The YcfA-like protein from Selenomonas artemidis offers a binder a chemically mixed site. Acidic and basic side chains lie among glycines and polar residues, with a few hydrophobic groups on the strands and helix. Polar atoms here are already well served by water, so a binder that covers them must supply replacement partners in the right geometry.

The target sequence is: MWMKKSELIKLLKKYGCTLVREGGNHEIWANKDDERFSVSRTKKEVPMPVVMKILKQAGIKDAGDDSI

The starting design, an 81-residue minibinder, is: GKSDKEIANELIDILKKLGMKDKEFEVEFSKRSVLIDIPDKYEDKIEKISKKLGIELAAGFNFRRKKALEVVEKFKDYVNQ

Structure prediction before any mutation:
Amino acid sequence: MWMKKSELIKLLKKYGCTLVREGGNHEIWANKDDERFSVSRTKKEVPMPVVMKILKQAGIKDAGDDSI
Amino acid sequence: GKSDKEIANELIDILKKLGMKDKEFEVEFSKRSVLIDIPDKYEDKIEKISKKLGIELAAGFNFRRKKALEVVEKFKDYVNQ
């Protein structure tokens, strides 16, 4: 199971995460507490286990329930 | 404790022992995090090692500054075995 990178980025922005910079292989993001994590620059889709790890690190609980 | 420079040098040595060339990775320190940008082909290897060592990393090879000594020591022991 996987999520499109574009949808993951949408969630990250919605919950206050910001793109800090792009590295050679990854984009570097920060959550509201300036905790940093990486998102692959080249992959169009992200496996759900990795998505869940990223969302946990972003401070997002229940990623599927983030309706407005 | 160790300075950011000392930690970075040890991390660089670890990455080289894992097979990465000097130009393939970057080590950066932010206020709260240590950030290591590595080629995609090493991500699974790093995650697998971290699980064996009982270290939780942020997505990619990233972790809190306060964990840096633990991460360095455990990875050093792993690559030097």

All structures and binding effects here are computed predictions, not measurements. Each candidate makes substitutions in the binder and is compared with the running best, initially the starting design.

## Candidate 1: positions 58 and 59

Carrying alanine 58 to glycine and alanine 59 to proline, the binder is predicted to attach about as firmly as before. Loop position 58 gives up its packing against the target's Phe37 and Gln57. Proline, lacking an amide hydrogen, loses the backbone hydrogen bond to the target's Ser38 but still rests on its Ile54. A new salt bridge from binder Glu28 to target Arg36 may compensate. The running best is unchanged.

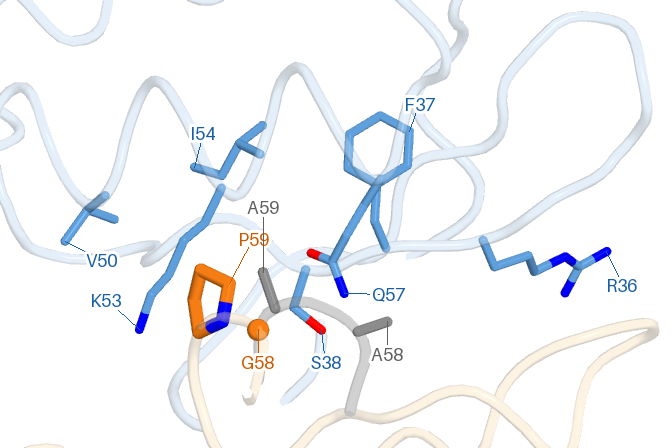
Alanine 58 to glycine and alanine 59 to proline near target Phe37, Ser38, Ile54 and Gln57, with old side chains gray, new ones orange and target residues blue. Each close-up shows one of several predicted models, with close polar atoms joined by dashes; the text follows the consensus of the predictions, so the two can differ.

## Candidate 2: positions 28 and 64

When glutamate 28 to glutamine and arginine 64 to lysine are introduced, the modelled complex is essentially no different in strength. Both positions lose salt bridges, to the target's Arg21 and Glu35 respectively, while binder Arg32 takes over Glu35. Neither original bridge seems indispensable, and neither substitution is kept.

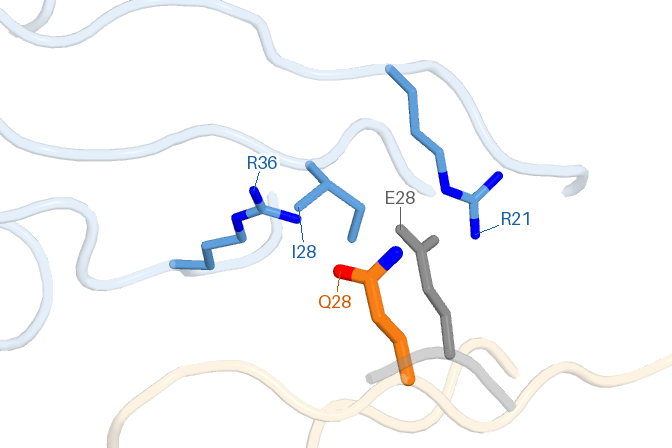
Glutamate 28 to glutamine beside target Arg21, Ile28 and Arg36.

## Candidate 3: positions 35 and 43

Provided leucine 35 to arginine and glutamate 43 to methionine are present, the binder's predicted hold loosens, and no reliable bound arrangement emerges. In the running best, Leu35 on the second strand packs against the target's Ile28 and Arg36, and helical Glu43 hydrogen-bonds to its His26. Arginine would bring positive charge beside a target arginine, and methionine is a poor hydrogen-bond partner. Either could explain the loss.

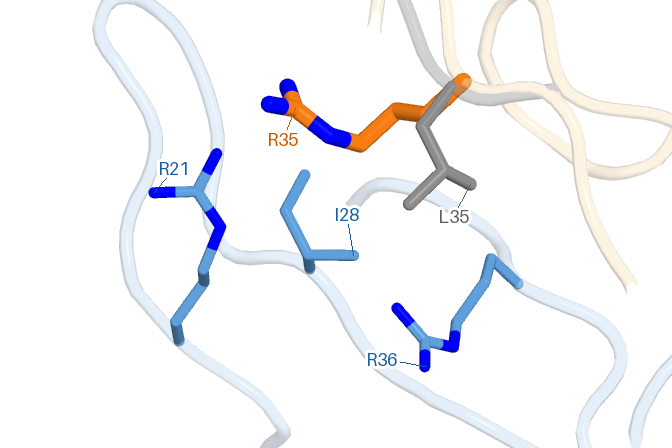
Leucine 35 to arginine beside target Arg21, Ile28 and Arg36.

## Candidate 4: positions 39 and 59

It would seem that proline 39 to alanine with alanine 59 to threonine leaves predicted affinity lower, with the binder's placement uncertain. Binder Pro39 only grazes the target's Asn25 but may stiffen its own loop. Threonine puts a branched, polar group where alanine met the target's Ile54. The two effects cannot be separated.

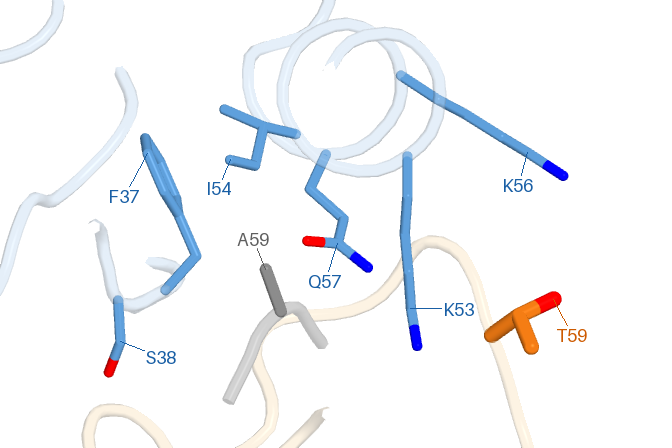
Alanine 59 to threonine, laid onto the earlier design's pose, near target Phe37, Ser38 and Ile54.

## Candidate 5: positions 32 and 38

Carrying arginine 32 to leucine and isoleucine 38 to proline, the binder is expected to attach less firmly, and its position is poorly defined. The original residues only brush the target, Arg32 at Asp33 and Asp34, Ile38 at Asn25 and His26, so lost contacts explain little. Proline may distort the backbone next to binder Asp37, which makes a cluster of hydrogen bonds.

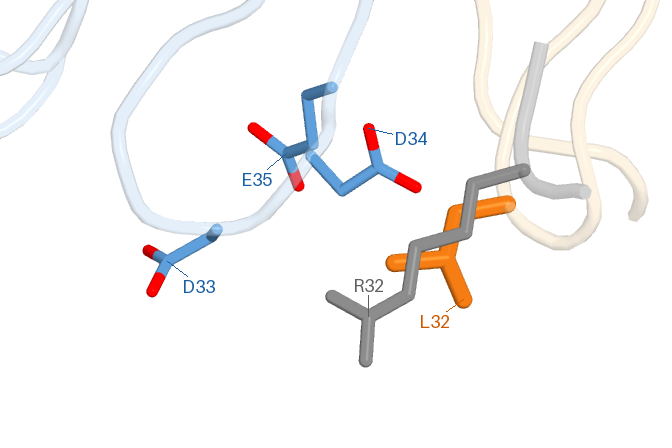
Arginine 32 to leucine near target Asp33, Asp34 and Glu35.

## Candidate 6: positions 28 and 47

When glutamate 28 to proline and glutamate 47 to leucine are introduced, the predicted complex is weaker and has no dependable geometry. These glutamates formed salt bridges with the target's Arg21 and Lys53. Since glutamine was tolerated at 28, charge loss there is an unlikely explanation by itself. Proline may disrupt the binder's first strand, though leucine could contribute.

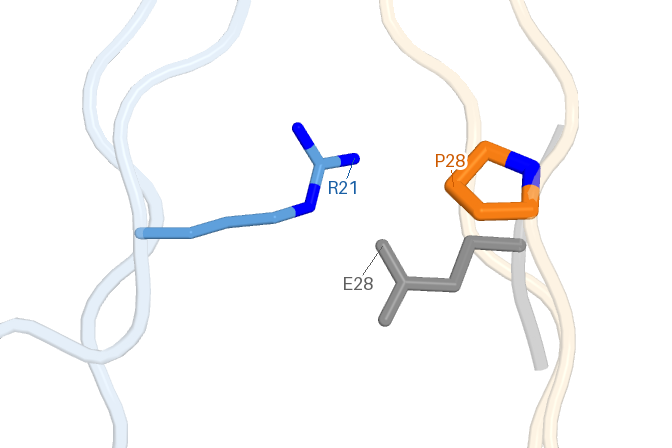
Glutamate 28 to proline, laid onto the earlier design's pose, beside target Arg21.

## Candidate 7: positions 24 and 64

Provided glutamate 24 to glutamine and arginine 64 to isoleucine are present, the modelled grip stays much the same. Position 24 had only a glancing contact with the target's Asn25. Isoleucine cannot bridge to the target's Glu35, but binder Arg32 again steps in, and binder Ser33 adds a backbone hydrogen bond there. The starting design remains the running best.

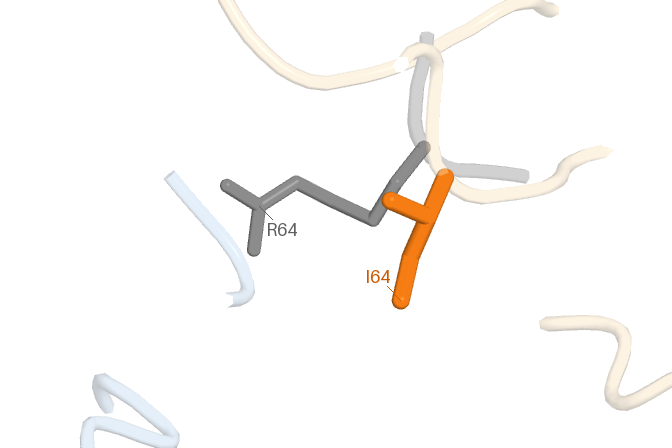
Arginine 64 to isoleucine, with the old binder laid onto the new pose and no target residue close enough to draw.

## Candidate 8: positions 37 and 39

It would seem that aspartate 37 to histidine with proline 39 to threonine lowers computed affinity, leaving no convincing bound pose. Binder Asp37, on the second strand, hydrogen-bonds to the backbone of the target's Gly24, Asn25 and His26, and to the latter two side chains. A compact carboxylate suits a loop of hydrogen-bond donors, and histidine probably cannot reproduce that fit. Losing Pro39 may also matter.

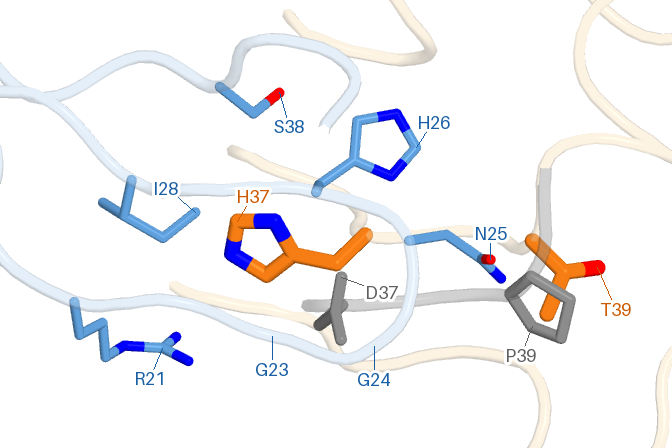
Aspartate 37 to histidine and proline 39 to threonine near target Gly24, Asn25 and His26.

## Candidate 9: positions 32 and 58

Carrying arginine 32 to valine and alanine 58 to glutamine, the binder is predicted to attach with roughly equal firmness. Valine packs against the target's Glu35, while glutamine keeps the contact with its Gln57 and loses Phe37. Both loop positions appear tolerant, but neither substitution is carried forward.

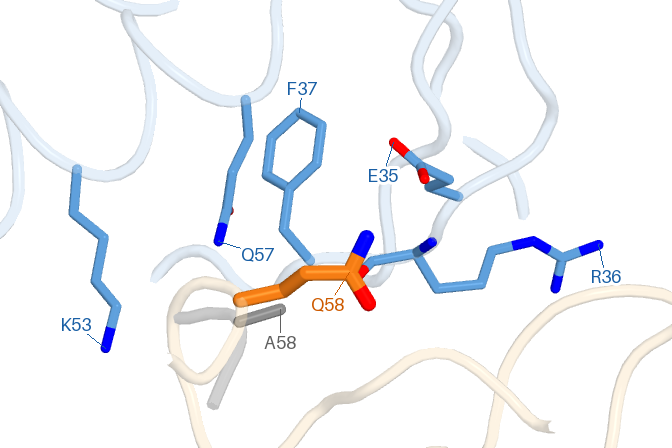
Alanine 58 to glutamine near target Phe37 and Gln57.

## Candidate 10: positions 56 and 57

When glutamate 56 to aspartate and leucine 57 to valine are introduced, the complex is expected to be about as tight. The shorter acid loses its salt bridge to the target's Lys56, apparently at little cost. Valine preserves the hydrogen bond to the target's Lys53, which uses the binder's backbone rather than its side chain. The running best stands.

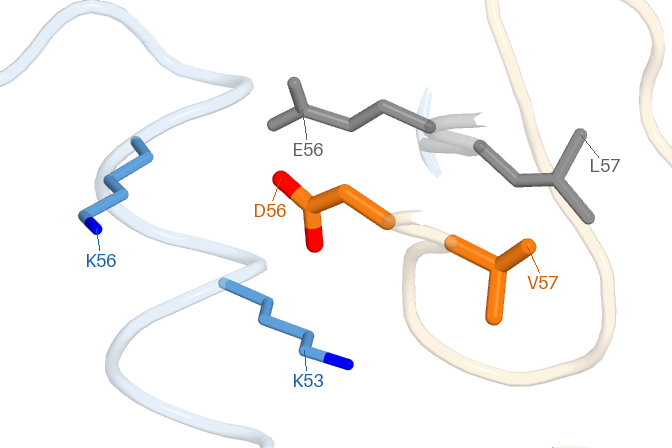
Glutamate 56 to aspartate and leucine 57 to valine beside target Lys53 and Lys56.

## Candidate 11: position 30

Provided serine 30 to glycine is present, the predicted hold stays about level. Either loop residue only skims the target's Arg36, so there is little to lose. Salt bridges shuffle elsewhere without net benefit, and serine stays.

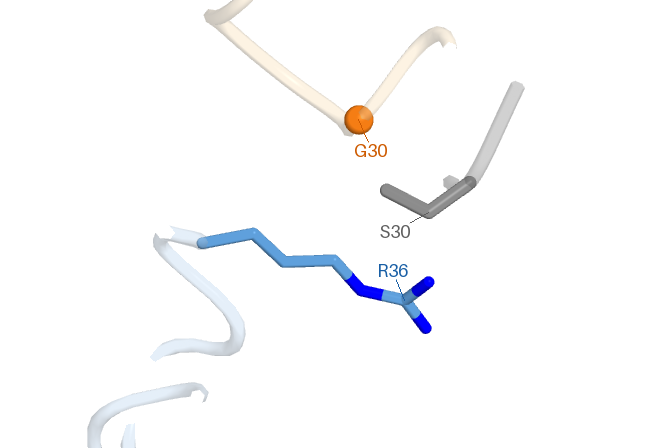
Serine 30 to glycine near target Arg36.

## Candidate 12: positions 37 and 47

It would seem that aspartate 37 to phenylalanine with glutamate 47 to aspartate leaves modelled affinity lower and the docking uncertain. Phenylalanine's side chain cannot replace the hydrogen bonds to the target's Gly24 to His26 loop, and the shorter acid may fall short of its Lys53. Both replacements of binder Asp37 have now accompanied losses, which implicates it, although neither was tested alone.

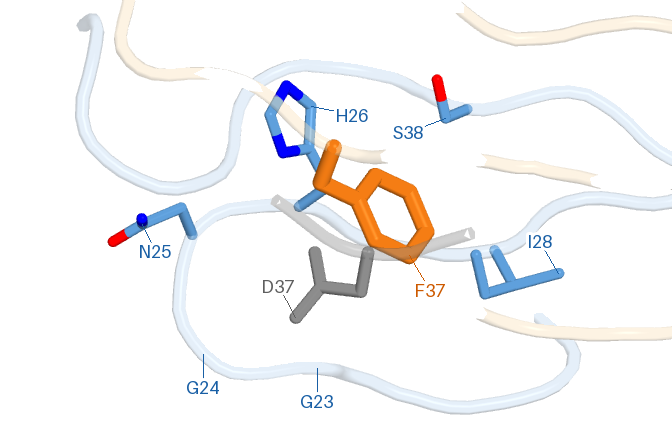
Aspartate 37 to phenylalanine near target Gly24, Asn25 and His26.

## Candidate 13: position 62

Carrying asparagine 62 to serine, the binder is expected to attach about as firmly. This loop position trades a hydrogen bond with the target's Ser38 for one with the backbone of its Arg36. The exchange looks even, and the running best is still the starting design.

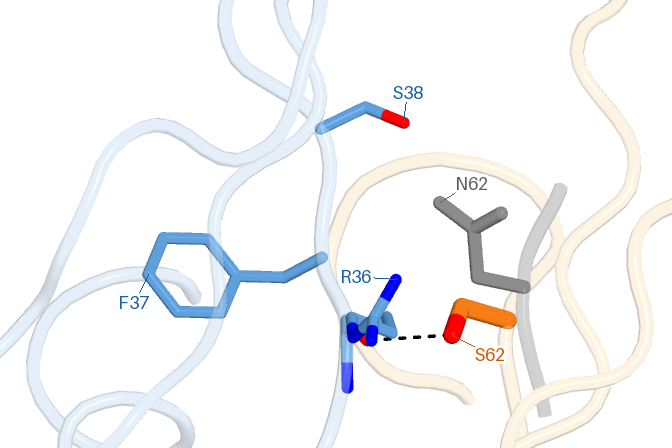
Asparagine 62 to serine near target Arg36, Phe37 and Ser38.

## Candidate 14: positions 33 and 59

When serine 33 to arginine and alanine 59 to proline are introduced, the predicted complex is tighter. Binder Ser33 touched the target's Arg36 and hydrogen-bonded to its backbone. The longer, charged arginine forms a salt bridge with the target's Glu35 and reaches the backbone of its terminal Ile68. Proline again gives up the bond to target Ser38, now packing on Val50 and Lys53.

The binder's salt bridges to target Lys53 and Lys56 disappear, yet the design improves. Proline brought no gain in candidate 1, so arginine is the likelier cause, though the pair may cooperate. Both enter the new running best.

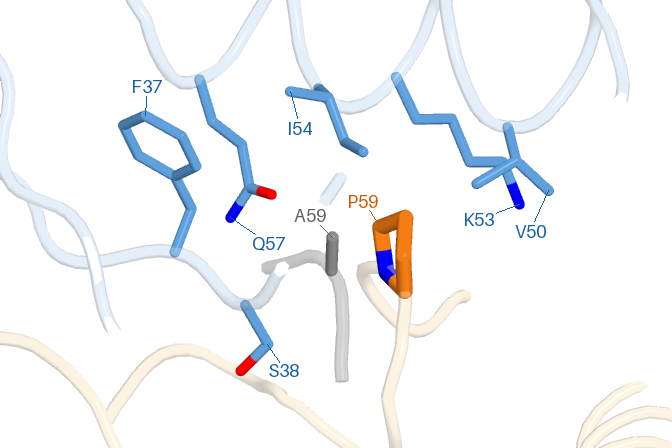
Alanine 59 to proline near target Val50, Lys53 and Ile54.

## Candidate 15: position 58

Provided alanine 58 to glycine is present, the binder's predicted hold tightens. Both residues make only faint contact with the target's Gln57 and Ile68, so local contacts do not explain the gain. Glycine may let the loop settle beside binder Pro59, while elsewhere binder Glu28 gains a salt bridge to target Arg36. The same glycine and proline were neutral in candidate 1, suggesting that the benefit depends on binder Arg33. Glycine joins the running best.

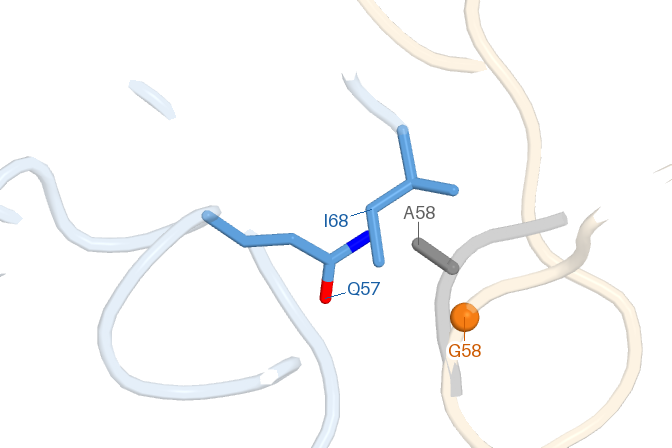
Alanine 58 to glycine near target Gln57 and Ile68.

## Candidate 16: position 33

It would seem that arginine 33 to threonine leaves predicted affinity far lower. In the running best, this arginine hydrogen-bonds to the backbone of the target's Arg36 and Ile68 and packs against its Gln57. Threonine merely brushes target Glu35 and Arg36, and binder Asp40 also loses contact with target Asn25. This single substitution isolates the importance of Arg33, whose reach and multiple donors probably tie separate parts of the target together. Arginine stays.

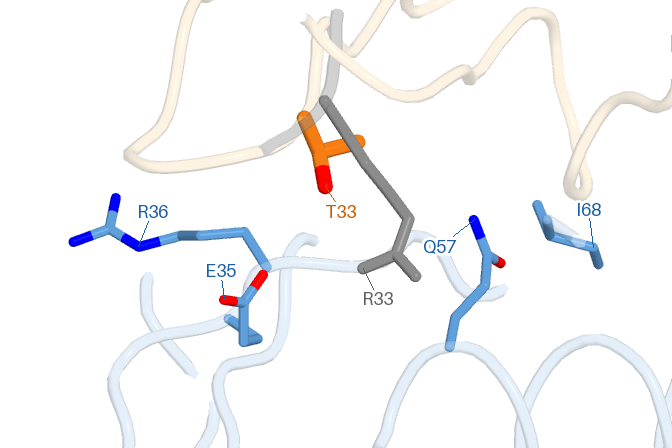
Arginine 33 to threonine among target Glu35, Arg36, Gln57 and Ile68.

## Candidate 17: positions 32 and 62

Carrying arginine 32 to tyrosine and asparagine 62 to threonine, the binder is predicted to attach more firmly. Tyrosine gives up the salt bridge with the target's Glu35 but packs against both Asp34 and Glu35. Threonine loses the hydrogen bond to target Ser38, and binder Leu35 gains contact with target Phe37. Broader packing may outweigh the lost polar bonds, though neither substitution can be credited alone. Both pass into the running best.

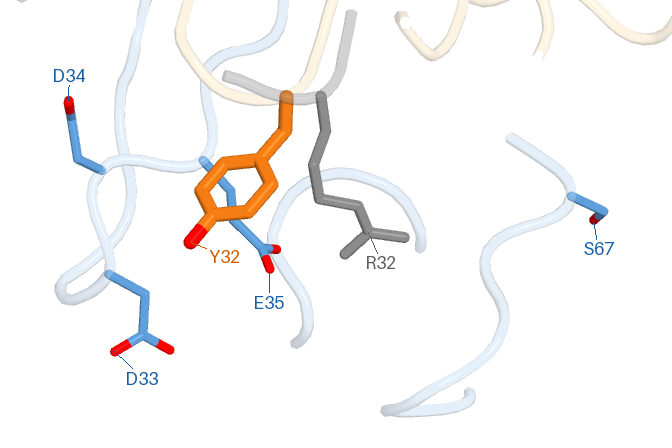
Arginine 32 to tyrosine near target Asp33, Asp34 and Glu35.

## Candidate 18: position 64

When arginine 64 to glutamine is introduced, the modelled complex is weaker. Binder Arg64 now packs on the target's Asp66 and Ile68 and hydrogen-bonds to the Asp66 backbone. Glutamine keeps that bond and adds one to the Ile68 backbone, so hydrogen bonding does not explain the decline. Positive charge may suit this acidic tail. Isoleucine was tolerated earlier, but Arg64 then faced target Glu35. Arginine is retained.

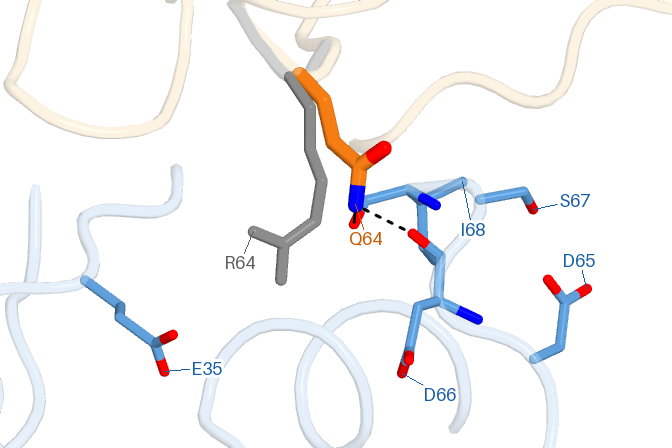
Arginine 64 to glutamine near target Asp65, Asp66, Ser67 and Ile68.

## What this target wants

The best design overall is candidate 17, predicted to bind far better than the start, with a confidently modelled interface. It carries Tyr32, Arg33, Gly58, Pro59 and Thr62.

Its sequence is: GKSDKEIANELIDILKKLGMKDKEFEVEFSKYRVLIDIPDKYEDKIEKISKKLGIELGPGFTFRRKKALEVVEKFKDYVNQ

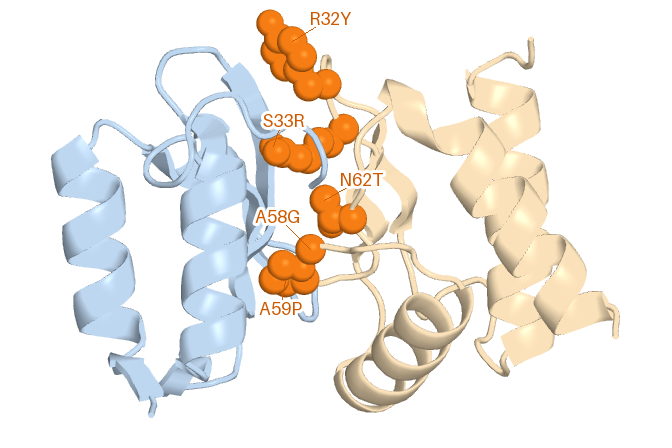
The final complex, with the target pale blue, the binder pale orange and side chains that differ from the start as orange spheres.

The predictions most clearly favor a long, positive donor at binder position 33, reaching the backbone of target Arg36, Gln57 and Ile68. They also favor arginine at 64, which joins binder Lys66 and Lys67 along the target's acidic tail.

On evidence from paired substitutions, they favor a compact acid at 37 for the target's Gly24 to His26 loop and a hydrophobic residue at 35 against its Ile28, Arg36 and Phe37. Tyrosine at 32 alongside threonine at 62 is preferred, as is glycine at 58 once Arg33 and Pro59 are present.

The changes to avoid are a short side chain at 33, glutamine at 64 and, less certainly, rings at 37, positive charge at 35 and proline at 28 or 38. Salt bridges to the target's Arg21, Lys53 and Lys56 appear individually expendable, so the predictions favor protecting backbone hydrogen bonds from positions 33 and 37 over adding more charge pairs.